Nanobody design against a Treponema SH3b domain-containing protein

The target is an SH3b domain-containing protein from Treponema, or possibly one domain of it: MKYYIYITLLFFLSSFFLSCSKTKPISLELKNPDCMNPDIQWALINEPFVAYRSEGDFDSNITAHGRLGDVERIIGVLRTKDLVWYRFSKGWLDASSILVYDTELKAQTGSKYLLEKK

The starting nanobody, numbered sequentially along its chain: QVQLQESGGGLVQAGGSLRLSCAASGRTIRHYLMGWFRQAPGKEREFVAAISSRGRSTKYVDSVKGRFTISRDNSKNTVYLEMNSLKPEDTAVYYCGATKAPDGFSPDEEKYGYWGQGTQVTVSS

Modelled complex:
Amino acid sequence: MKYYIYITLLFFLSSFFLSCSKTKPISLELKNPDCMNPDIQWALINEPFVAYRSEGDFDSNITAHGRLGDVERIIGVLRTKDLVWYRFSKGWLDASSILVYDTELKAQTGSKYLLEKK
Amino acid sequence: QVQLQESGGGLVQAGGSLRLSCAASGRTIRHYLMGWFRQAPGKEREFVAAISSRGRSTKYVDSVKGRFTISRDNSKNTVYLEMNSLKPEDTAVYYCGATKAPDGFSPDEEKYGYWGQGTQVTVSS
Repeated sequence: MKYYIYITLLFFLSSFFLSCSKTKPISLELKNPDCMNPDIQWALINEPFVAYRSEGDFDSNITAHGRLGDVERIIGVLRTKDLVWYRFSKGWLDASSILVYDTELKAQTGSKYLLEKK
Repeated sequence: QVQLQESGGGLVQAGGSLRLSCAASGRTIRHYLMGWFRQAPGKEREFVAAISSRGRSTKYVDSVKGRFTISRDNSKNTVYLEMNSLKPEDTAVYYCGATKAPDGFSPDEEKYGYWGQGTQVTVSS
């Protein structure tokens, strides 16, 4: 149904306009949210295979797959008592599946290292 | 990176029991689906059992249902396979595997990113 896709996009766009300044929005749903940190972060997948999830929960639907060495921009964080989840355009991954870098170049350099060891 | 080491294999008479252990190091396995596979001489490796990361759900190949029990103890970073009523056809090298890309209970060995070296189980008639 195309109608549900349009509704989802509308809600997604409105969420973008709620963030601070010129950085991409971060959604913090379980804790007192901070204004968006202006520094952009990048994830390096550090597992042979991962499954992105529709929510920060291992029981939620799979939305995409990823592999060792993939570099993706982090666009959100969900912090719980025991586990941190990171949001990507493809879906959510848990913190234990990734390494976090403050620049894309550092993440890409880390990726090259991981893939050469394999 | 996760390193897996199986133990508890050996020689046992038909009808006997063994308990296999898969000790993990490097990282906690609490967020991995864990599986047991086996490979008999001259055969392809086959799925035996899997257990979800929280331990709430399990899956078994039909030939071992009711005889084998998979379990896990995340505080000890270890997965177990309790094998009862063993038959000569259970003779194989048993391998432990781990995955973070489960689509349900990933019986497909290609989904597993980490493997142990295996432990031999031999069931005499």

All structures and binding effects described here are predicted by computation, and none is measured.

Problem 1. The starting nanobody is the first parent, the design to beat. What do P102H and Y114F, both in its CDR3 loop, do together?

Solution. Predicted binding is essentially unchanged. The parent has no reliable placement on the target. In the variant, the H102 backbone hydrogen-bonds to target R53, and F114 rests against target E47 and P48. These contacts bring no clear advantage, so the parent stays.

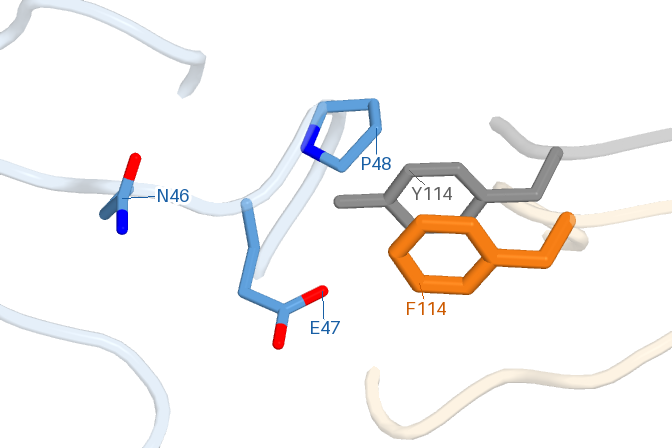
Y114F near target N46, E47 and P48, with the old side chain gray, the new one orange and target residues blue. These views use one predicted model apiece and draw its polar contacts as dashes; the discussion ignores those that don't recur across predictions.

Problem 2. What follows from E110Q in CDR3?

Solution. The predicted effect is neutral. The edit removes a negative charge at similar size, but neither design settles on the target, leaving no contacts to compare. The edit is dropped.

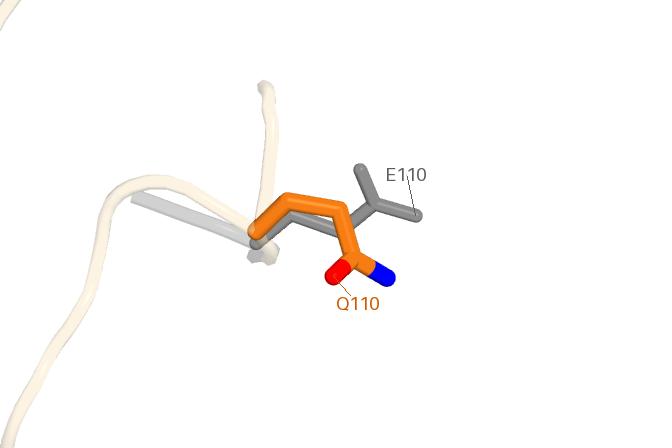
E110Q, with no target residue near enough to draw.

Problem 3. How does R54D in CDR2 fare alongside P102Q in CDR3?

Solution. Predicted affinity stays about level. One edit reverses a charge and the other frees the backbone from proline's ring, yet the binding geometry remains uncertain. Neither is kept.

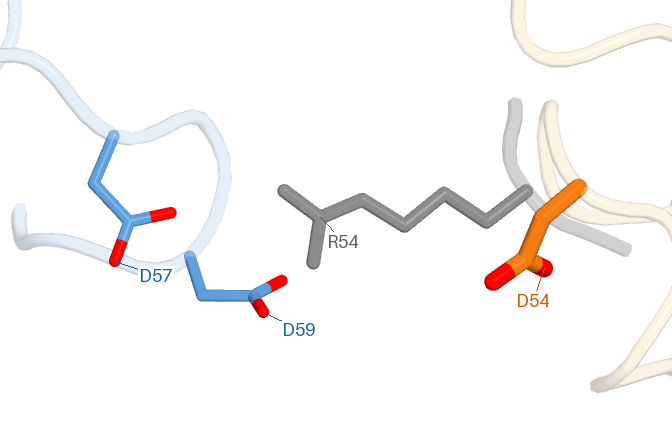
R54D near target D57 and D59.

Problem 4. What happens with P102T and Y112F in CDR3?

Solution. The modelled interface improves. The nanobody now has a defined placement, with the T102 backbone hydrogen-bonded to target R53, while F112 makes no lasting contact. Replacing proline may let the loop adopt a better shape, but histidine and glutamine there gave no gain in their pairings, and neither edit can be credited alone. Both enter the new parent.

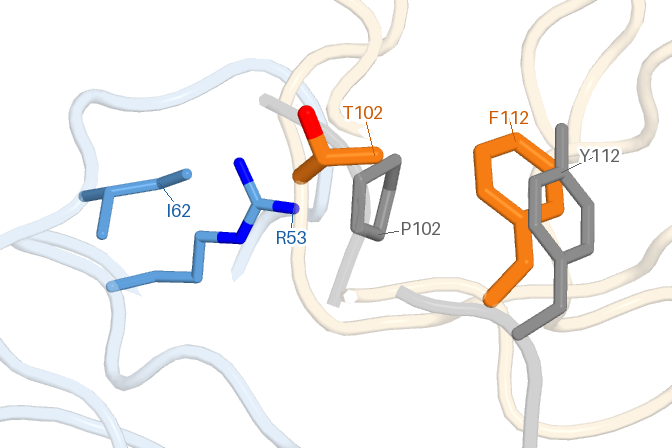
P102T and Y112F, with target R53 and I62.

Problem 5. How does R56I in CDR2 compare with this parent?

Solution. Predicted binding holds roughly steady. R56 forms a salt bridge with target D59, whereas I56 has no persistent partner. That bridge appears dispensable, perhaps because neighboring R54 can serve the same acidic loop. The parent keeps R56.

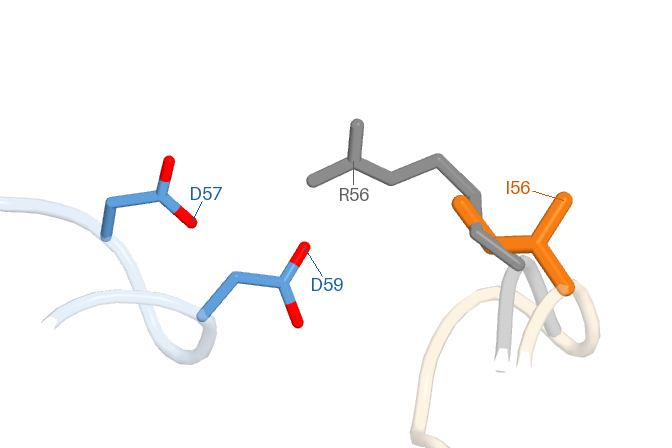
R56I beside target D57 and D59.

Problem 6. What is the effect of Y114M in CDR3?

Solution. Predicted binding is much weaker. Y114 hydrogen-bonds to target E47 and lies against target P48, and with methionine the nanobody has no dependable placement. A flexible chain probably cannot replace a flat ring against proline, and it lacks the hydroxyl too. Phenylalanine reached both residues in round 1, which suggests that the ring matters. Y114 stays.

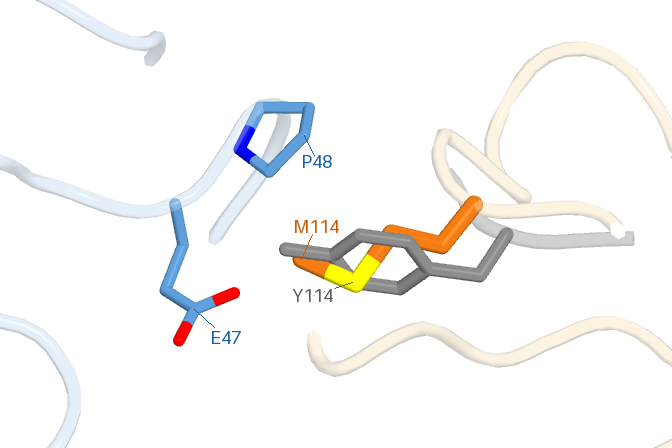
Y114M beside target E47 and P48.

Problem 7. What do Y32K in CDR1 and G113P in CDR3 do together?

Solution. The modelled interface deteriorates sharply. In the parent, Y32 both hydrogen-bonds to and leans on target E47, while G113 grazes target P48 and F49. The variant's placement is unresolved. Lysine complements glutamate in charge but lacks a ring, and proline restricts the backbone, so either could be responsible. Both are discarded.

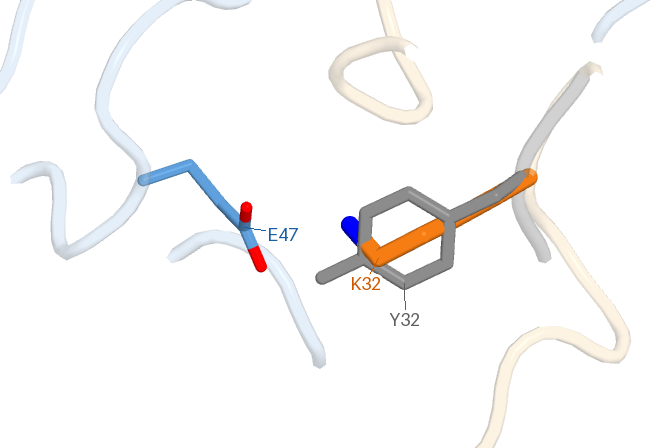
Y32K near target E47, overlaid on the parent's pose.

Problem 8. How does K100L in CDR3 fare?

Solution. Predicted affinity is lower. K100 forms salt bridges with target E47 and D94, hydrogen bonds to target S96 and S97, and a backbone-to-backbone hydrogen bond with target A51. With leucine, no clear binding mode remains. This acidic, polar site likely needs lysine's charged amine, which a hydrocarbon cannot supply. K100 is retained.

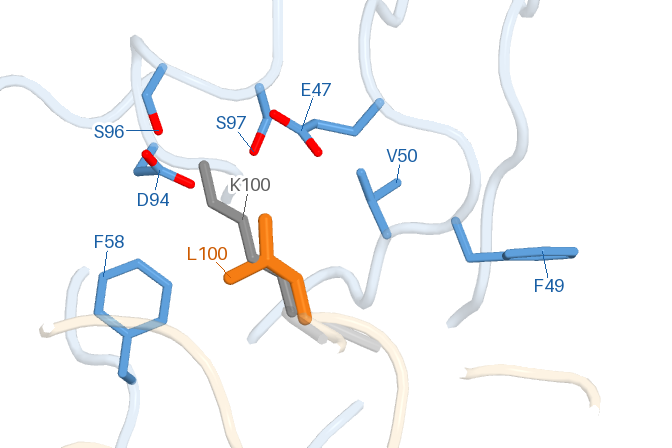
K100L among target E47, F49, V50, F58, D94, S96 and S97.

Problem 9. What comes of E110T with G113E in CDR3?

Solution. The predicted effect is strongly negative. E110 only brushes target F49, and G113 lightly meets target P48 and F49, yet the variant cannot be placed reliably. Glutamate at 113 may crowd that nonpolar patch, though the pair does not isolate it. The parent stands.

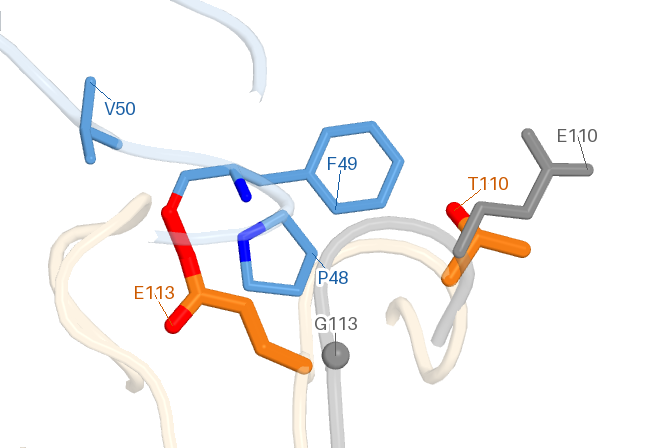
G113E and E110T, with target P48, F49 and V50.

Problem 10. What about D103T with G113H, also in CDR3?

Solution. This pair is computed to be highly unfavorable. The parent's D103 skims target I62, G113 sits by target P48 and F49, and the variant loses its defined placement. Replacing G113 is a recurring suspect, but D103T could contribute. Neither is carried forward.

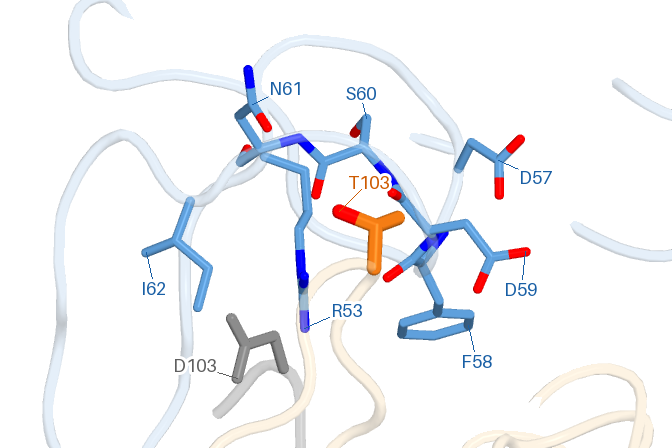
D103T overlaid on the parent's pose, near target R53 and the stretch from D57 to I62.

Problem 11. What does A101G in CDR3 do?

Solution. Predicted binding is stronger. A101 rests on target F49 and V50, whereas G101 uses its backbone to hydrogen-bond with the target's F49 backbone and with its H65. Removing the methyl group plausibly lets the loop fit closer to the strand.

Elsewhere, binder K100 trades its salt bridge with target E47 for packing against it, binder D103 settles onto target I62, and binder K111 stops packing against target H65. A101G joins the parent.

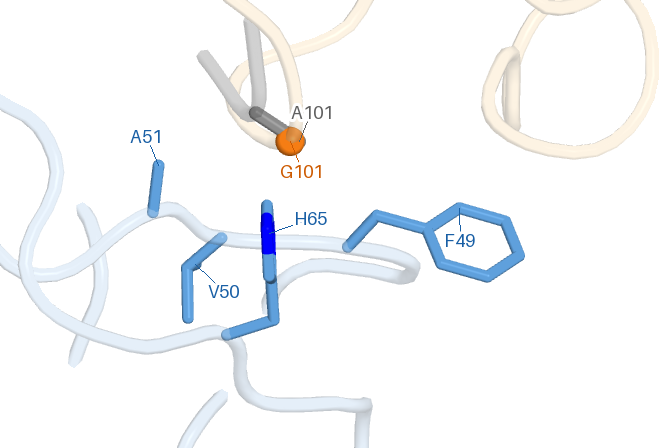
A101G with target F49, V50, A51 and H65.

Problem 12. How does K111L in CDR3 compare?

Solution. The modelled interface is about as good as before. Lysine and leucine alike make only glancing contact with target F49, so the added hydrophobicity seems to find little use. K111 remains.

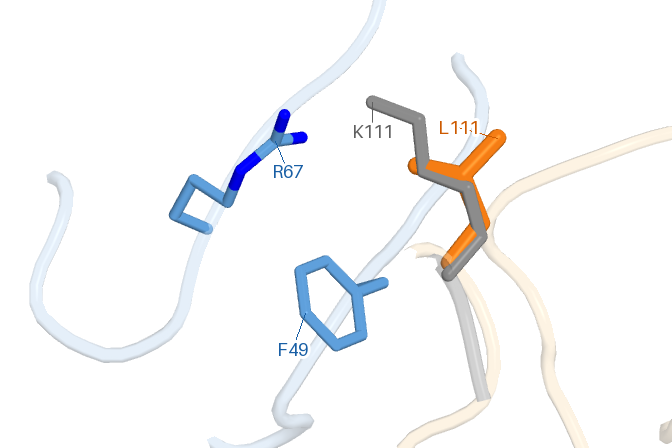
K111L near target F49 and R67.

Problem 13. What is the effect of R54S in CDR2?

Solution. Predicted affinity hardly moves. R54 forms salt bridges with target D57 and D59, while serine hydrogen-bonds to that D59. The smaller polar contact seems sufficient, perhaps because exposed charges gain little by pairing. The parent is unchanged.

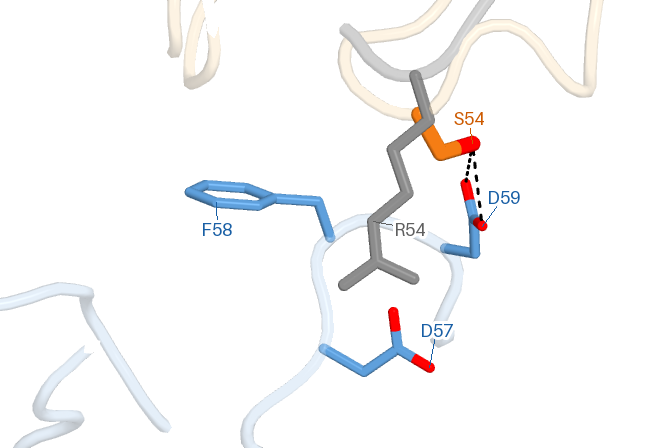
R54S beside target D57, F58 and D59.

Problem 14. What follows from G101P in CDR3?

Solution. Predicted binding falls steeply. The G101 backbone bonds to target F49 and H65, and with proline the complex is no longer well defined. Proline adds bulk, limits backbone angles and has no amide hydrogen to donate. Together with the alanine result, this suggests a need for a small, adaptable residue. G101 is kept.

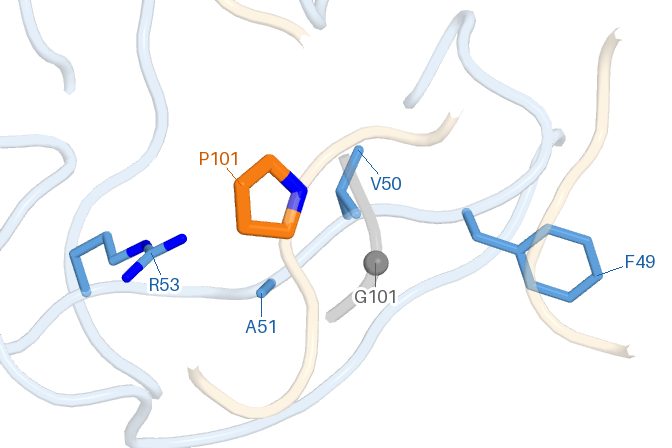
G101P overlaid on the parent's pose, with target F49, V50, A51 and R53.

Problem 15. How does Y32G in CDR1 fare?

Solution. The predicted effect is severely negative. Glycine removes the ring and hydroxyl that engage target E47, and the placement becomes uncertain. This single edit supports a real role for the tyrosine, although added loop flexibility may also matter. Y32 stays.

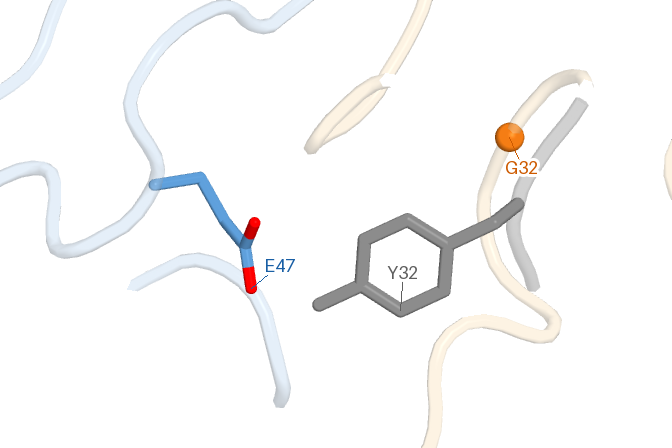
Y32G near target E47, overlaid on the parent's pose.

Problem 16. What happens with G113L in CDR3?

Solution. Predicted affinity is far lower. Glycine's faint contact with target P48 and F49 gives way to no settled placement at all. Nonpolar, acidic, aromatic and cyclic replacements have all accompanied large predicted losses, and leucine does so alone. The position probably has no room for such side chains, or needs a backbone shape that favors glycine. G113 is retained.

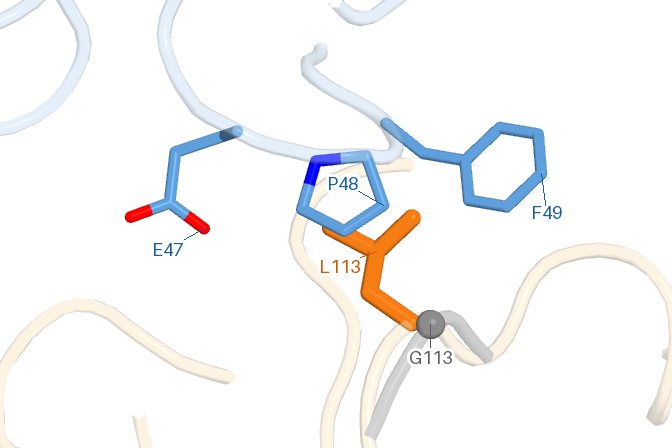
G113L overlaid on the parent's pose, with target E47, P48 and F49.

Problem 17. What does T102L in CDR3 do?

Solution. The edit is computed to be unfavorable. In the current parent, T102 only grazes target A51, R53 and I62, and leucine does the same. However, binder G101 loses its hydrogen bond to the target's F49 backbone. The larger side chain may shift the loop without adding useful packing. T102 remains.

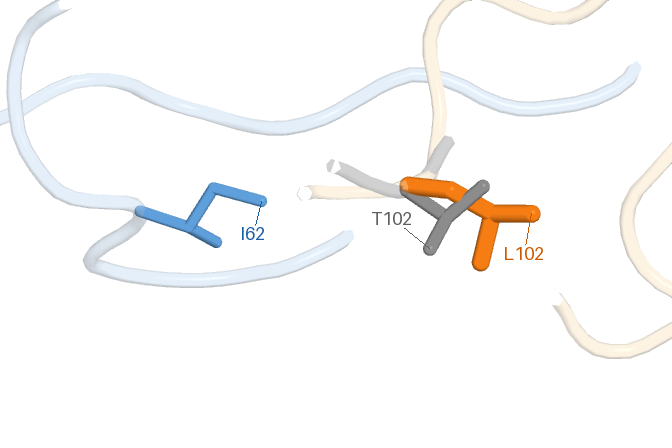
T102L near target I62.

Problem 18. What is the effect of G104I in CDR3?

Solution. Predicted affinity is higher. Neither residue contacts the target consistently, so local contacts do not explain the gain. Elsewhere, binder R30 gains a salt bridge with target D82, and the T102 backbone regains its hydrogen bond to target R53. Isoleucine may act indirectly by stiffening the loop. The edit is kept.

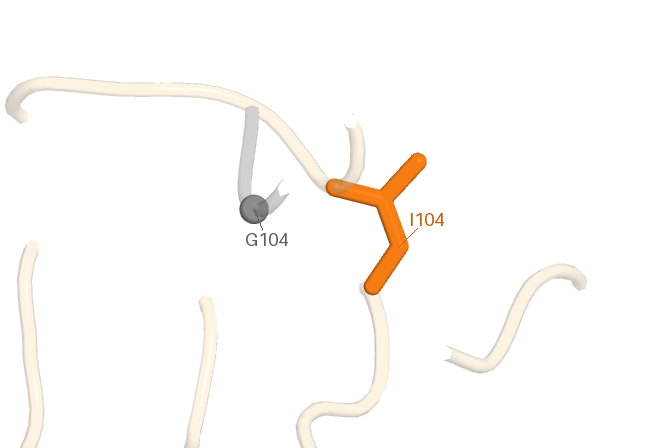
G104I, with no target residue near enough to draw.

The best design carries A101G, P102T, G104I and Y112F. It has a confidently modelled interface and much stronger predicted binding than the start: QVQLQESGGGLVQAGGSLRLSCAASGRTIRHYLMGWFRQAPGKEREFVAAISSRGRSTKYVDSVKGRFTISRDNSKNTVYLEMNSLKPEDTAVYYCGATKGTDIFSPDEEKFGYWGQGTQVTVSS

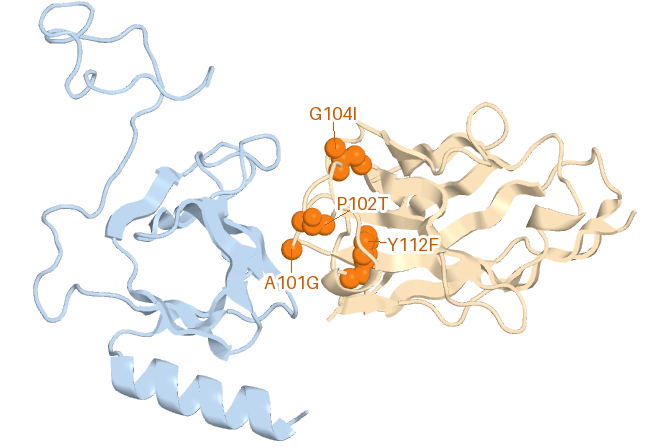
The final complex, with the target pale blue, the binder pale orange and side chains that differ from the start as orange spheres.

The predictions favor a binder that surrounds target E47 and lays its CDR3 backbone along target F49 to R53. They call for lysine at binder position 100 to reach target D94, S96 and S97, and tyrosines at 32 and 114 to engage target E47 and, for Y114, P48. Glycine suits 101 and 113, threonine is preferred to leucine at 102, and isoleucine to glycine at 104.

Binder R27 also pairs with target E47, R30 pairs with target D82, and H31 lies on target F58 and L83, though none is tested by an edit. Binder positions 54, 56 and 111 each tolerate a tested loss of charge. The predictions argue against stripping the rings from 32 or 114, removing the charge at 100, or adding bulk at 101 or 113.